User: The target is a HicB family protein from Lactobacillus.

Target sequence: MSLLTYKGYQGTIETEDDILFGEVLGLENTFISYEGKTLAELKQDFKAGIDDYLENCQLEHEKPECPNKDRAKI

Starting minibinder: PPLSREEKRELIRRLIEELERIGAKYGAYKVKIKEEENGDLDRNIRQLERVIRRVEEKGKKEPIDRIYVNLN

Modelled complex:
């Protein structure tokens, strides 16, 4: 099972209606989604979504949510 | 008959409003949606419908503070 990785974040690769999409994993209170027609576009949108999230956190003086390295919490 | 370009833009606007309402229902204080000027409207509609479904699924389990979506 392949996952996207960028700046320590991981994201899914899913398919529906001939489009690739996904969402960032390991975040409890943040929903970030991305999509693209090709894998290259998907990767670019994934990276852009994470960059936008991080920039927004900086502007609001909030710490970004770190991905839960142990997503299998009890 | 297929929706006109104007009707698709209105549907997108309504879907964005719905995403904002559903986000707020589950605690989101920020919904950031990025749009492209010449994006594929049919694709954007399907993407928004998908995101709304996923936000409802996640929100039923735990609060969502922030939602980030790039429409293209």

All structures and outcomes here are a structural model's predictions, plausible but not verified by experiment.

What does D65S do to the binder?

Reply: D65S is predicted to leave the complex about as stable as before. In this binder loop, aspartate and serine both rest against target N29 and share a backbone hydrogen bond with it, which needs no particular side chain. The starting design remains the parent, the best so far and the basis for the next mutation.

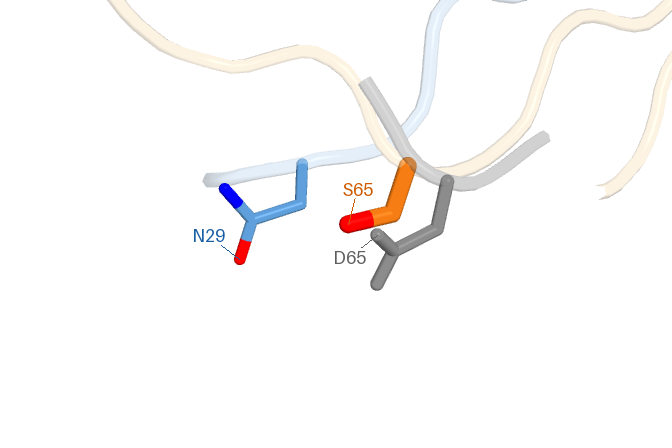
D65S beside target N29, with the old side chain gray, the new one orange and the target blue. The close-ups each come from a single predicted structure, whose polar contacts are dashed; the description keeps to bonds found in a majority of the models.

User: What about Q47I, in the second helix?

Reply: Q47I makes no appreciable difference to predicted stability. Glutamine lies against target E35, whereas isoleucine meets target S33, and binder R43 and R46 add contacts with E35. The exchange seems to come out even, and it is not kept.

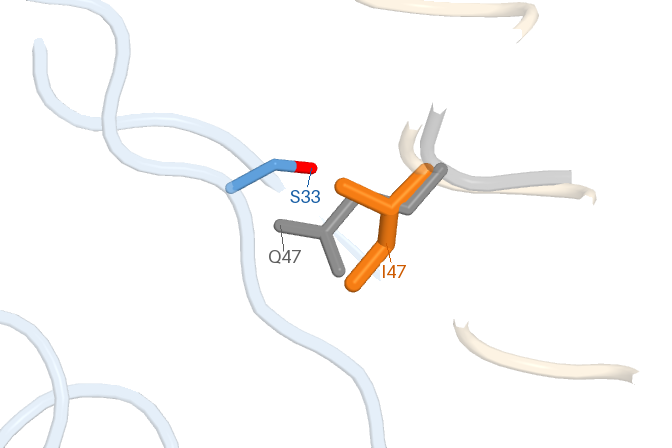
Q47I near target S33, with the old binder overlaid on the new pose.

User: How does K30R fare?

Reply: K30R is also predicted to be neutral. Lysine, on the binder's first strand, touches target N56 and forms a salt bridge with target E60. Arginine preserves both, adding a hydrogen bond to N56 and a bridge to target E62. The extra contacts bring no evident benefit, so lysine stays.

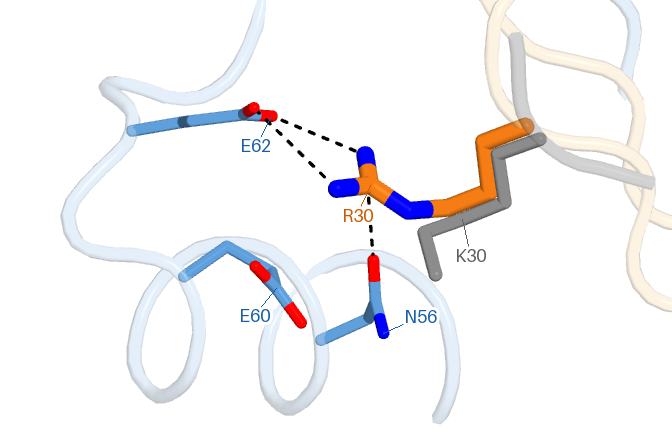
K30R with target N56, E60 and E62.

User: And K30P?

Reply: K30P is predicted to destabilize the complex and is dropped. The design cannot be placed reliably on the target, so the fate of the contacts with target N56 and E60 is unknown. Proline restricts the backbone and lacks an amide hydrogen, which may disturb the binder's strand.

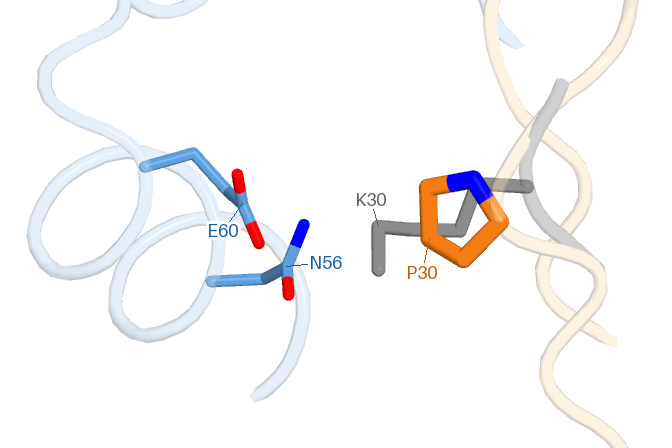
K30P with target N56 and E60.

User: What happens with Q47H?

Reply: Q47H is predicted to stabilize the complex. Histidine retains glutamine's contact with target E35, reaches target Y34 and hydrogen bonds to target S33. A compact ring with polar nitrogens probably suits this target strand because it can both pack and hydrogen bond, while isoleucine can only pack. This design becomes the parent.

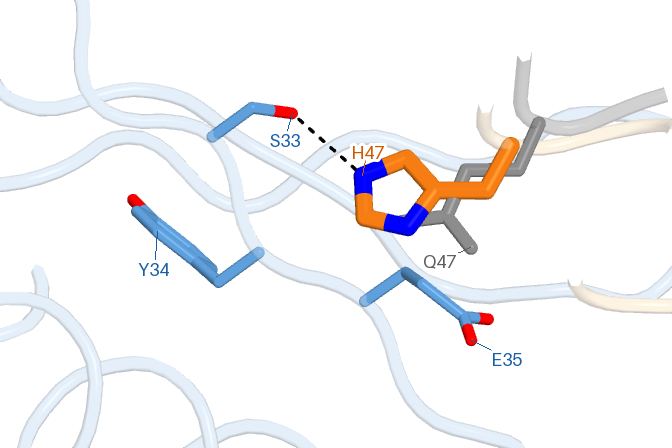
Q47H with target S33, Y34 and E35.

User: What does R43Y do?

Reply: The prediction for R43Y is a destabilized complex. Arginine, in the second helix, lies against target I19 and K37 and forms a salt bridge with target E35. Tyrosine preserves the packing but loses E35, and a new hydrogen bond from binder H47 to that glutamate apparently does not compensate. The parent is unchanged.

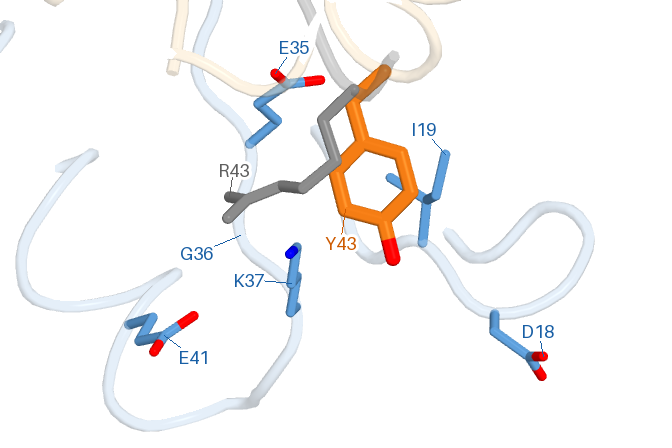
R43Y among target residues including I19, E35 and K37.

User: And R54E, further along that helix?

Reply: R54E is predicted to destabilize the complex, so it is set aside. Both side chains touch target F31, but arginine's salt bridge with target E23 gives way to two neighboring negative charges. Repulsion is the likely cost, even though binder K58 now pairs with E23.

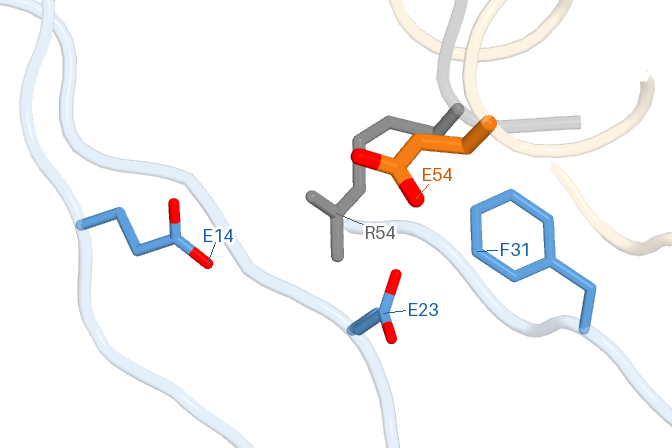
R54E with target E14, E23 and F31.

User: How about R43Q?

Reply: R43Q is expected to stabilize the complex. Glutamine still meets target I19 and K37, and replaces the salt bridge to target E35 with packing and a hydrogen bond. It may help by holding E35 without placing a positive charge near K37. Binder H47 also gains a hydrogen bond to E35, and binder R50 a bridge to target E16. The parent is now R43Q+Q47H.

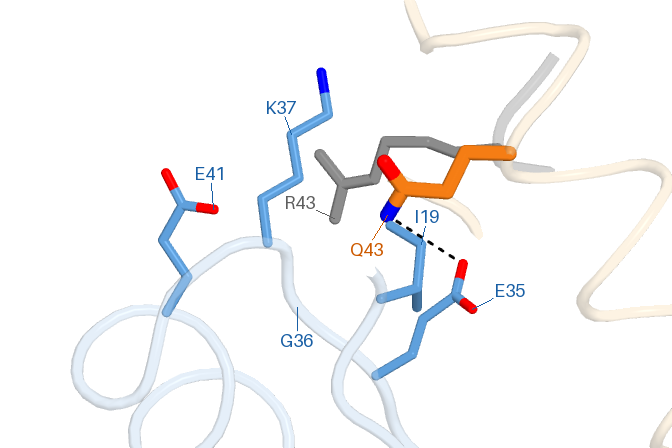
R43Q among target residues including I19, E35 and K37.

User: What comes of I64M?

Reply: Predicted stability holds level with I64M. Either side chain in this binder loop only grazes target N29 and F31, which probably explains the indifference. Isoleucine stays.

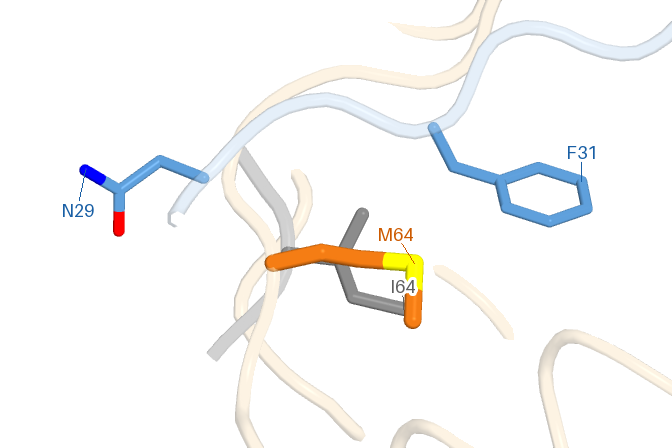
I64M near target N29 and F31.

User: What about reversing a charge with K30D?

Reply: K30D is predicted neither to stabilize nor to destabilize the complex, and is not adopted. Aspartate hydrogen bonds to target N56, but puts a negative charge beside target E60, lysine's former partner. Binder R66 takes up a salt bridge with E60, perhaps offsetting the loss.

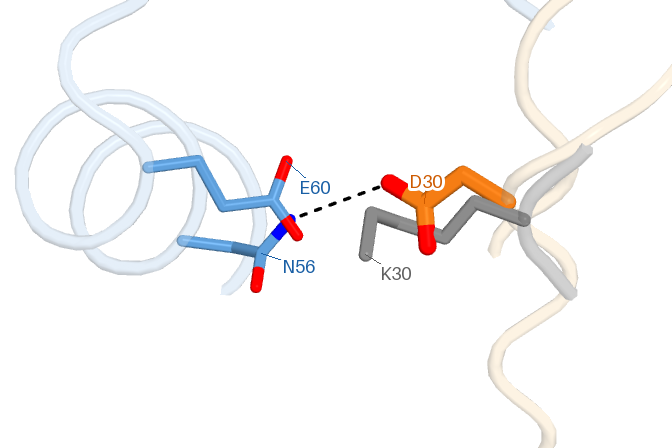
K30D with target N56 and E60.

User: And Q43M?

Reply: Q43M is predicted to stabilize the complex greatly. Methionine gives up glutamine's hydrogen bond to target E35, but lies across target G36 as well as I19, E35 and K37. A flexible nonpolar chain plausibly fits the isoleucine and the carbon stretches of the charged residues, while reaching E35 as rigid tyrosine does not.

Neighboring changes may contribute. Binder N44 now hydrogen bonds to E35, binder R46 touches target D17 and binder H47 touches target F21, although binder R50 loses its bridges to target E16 and E35. The parent becomes R43M+Q47H, relative to the start.

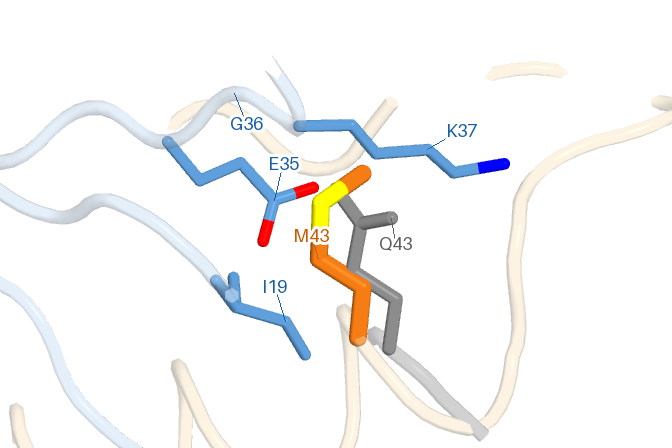
Q43M with target I19, E35, G36 and K37.

User: How does H47F turn out?

Reply: A large destabilization is predicted for H47F, and histidine stays. In the parent it contacts target F21, S33, Y34 and E35, with hydrogen bonds to S33 and E35. Phenylalanine is larger and cannot form those bonds. That could explain the result, but the design yields no dependable bound structure to inspect.

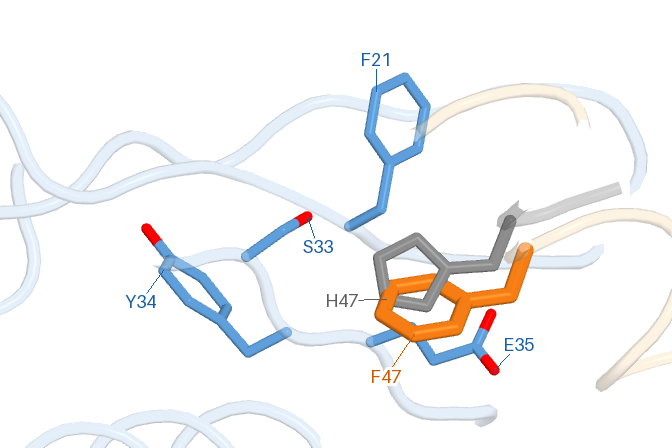
H47F with target F21, S33, Y34 and E35.

User: What does N44L do?

Reply: N44L is predicted to destabilize the complex severely. Asparagine, in the second helix, hydrogen bonds to target E35, while leucine hardly reaches it. Binder K32 also replaces binder K34 as the partner of target D52, and binder K58 leaves target F31. The result suggests that E35 favors a polar partner here, and the parent keeps N44.

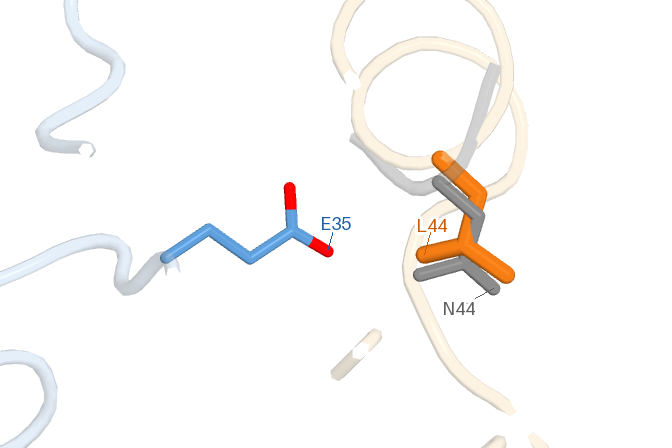
N44L beside target E35.

User: And L71H, in the second strand?

Reply: L71H has essentially no predicted effect on stability. Leucine only brushes target E35, and histidine is similarly marginal against target E35 and D45. Contacts shift elsewhere without evident net gain, and the mutation is not carried forward.

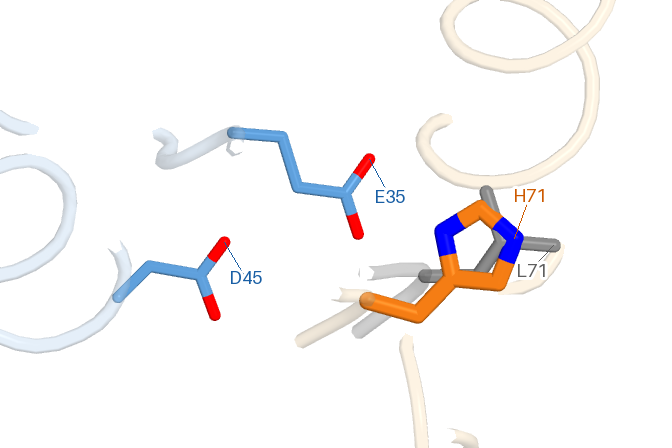
L71H near target E35 and D45.

User: What about R46E?

Reply: R46E is expected to destabilize the complex strongly and is discarded. From the second helix, arginine rests against target D17 and forms a salt bridge with it. Glutamate instead brings a negative charge close to target E16 and D17, and binder N44 loses its bond to target E35. These costs probably outweigh new bridges from binder R50 and R53 to E16.

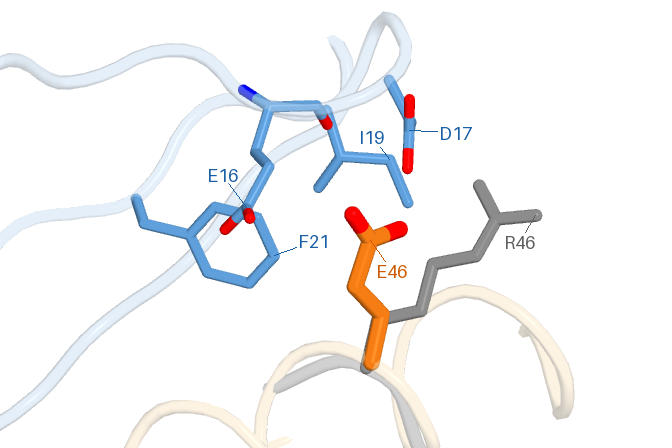
R46E with target E16, D17, I19 and F21.

User: How does D65N compare with the parent?

Reply: D65N is predicted to destabilize the complex, so aspartate stays. The packing and backbone hydrogen bond with target N29 persist, as they do with serine in the starting design, so local contacts do not explain the result. Farther away, binder N44, H47 and R50 lose contacts with target E35, F21 and E14 respectively, while other contacts form.

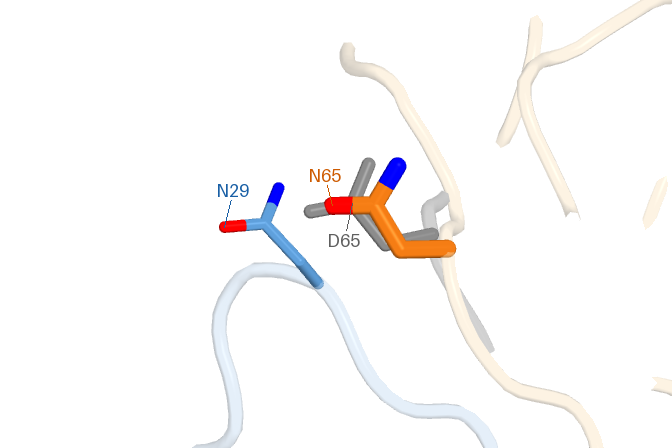
D65N beside target N29.

User: And R46Y?

Reply: With R46Y, the prediction is a greatly destabilized complex, and the parent stands. No trustworthy bound arrangement emerges. Tyrosine, like glutamate, cannot reproduce arginine's salt bridge with target D17, which suggests that positive charge matters here.

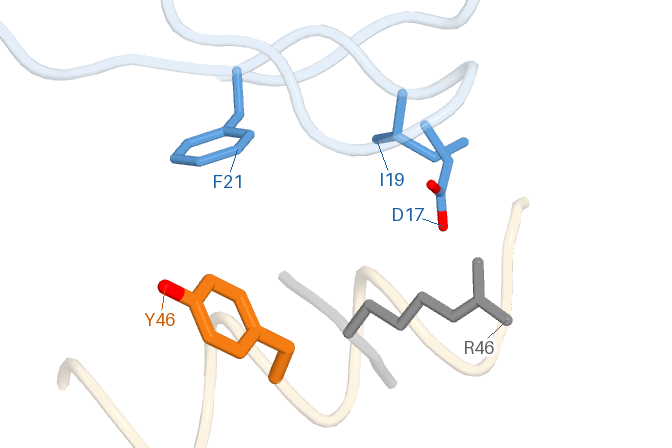
R46Y with target D17, I19 and F21.

User: Which design is best overall, and what does this target want?

Reply: The best is R43M+Q47H, predicted to form a far more stable complex than the starting design, with a confidently modelled interface.

Its sequence: PPLSREEKRELIRRLIEELERIGAKYGAYKVKIKEEENGDLDMNIRHLERVIRRVEEKGKKEPIDRIYVNLN

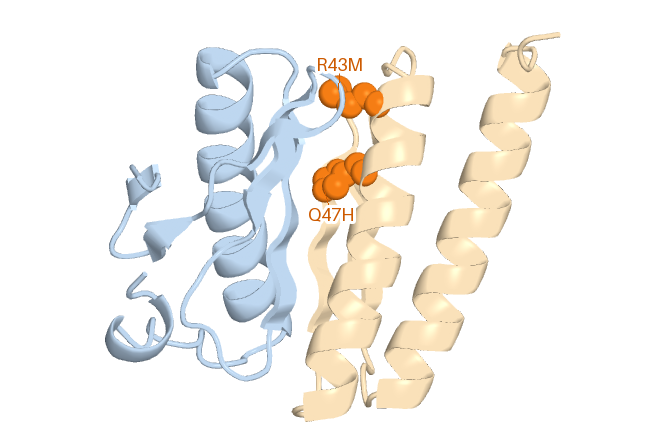
The whole final complex, with the target pale blue, the binder pale orange and the side chains of R43M+Q47H as orange spheres.

The predictions favor a binder that holds the target with both a strand and a helix. Binder D65, R66, Y68 and N70 pair their backbones with target N29, F31 and S33, and the Y68 ring lies against target T30, I32, Y53 and N56. Binder V51, V55 and I67 give target F31 nonpolar neighbors. Of these binder positions only 65 is varied, so the importance of the rest is inferred from the structure.

Along the helix, the predictions favor flexible, nonpolar methionine at 43 against target I19 and E35 through K37, a hydrogen bond donor at 44 for target E35, and histidine's polar ring at 47 for target S33 and E35. They also favor arginines at 46 and 54, facing target D17 and E23.

They disfavor acidic residues at binder 46 and 54, tyrosine at 43 or 46, leucine at 44, phenylalanine at 47 and, for unclear reasons, asparagine at 65. Binder position 30 accepts either charge but not proline, and the mutations at peripheral positions 64 and 71 make little predicted difference.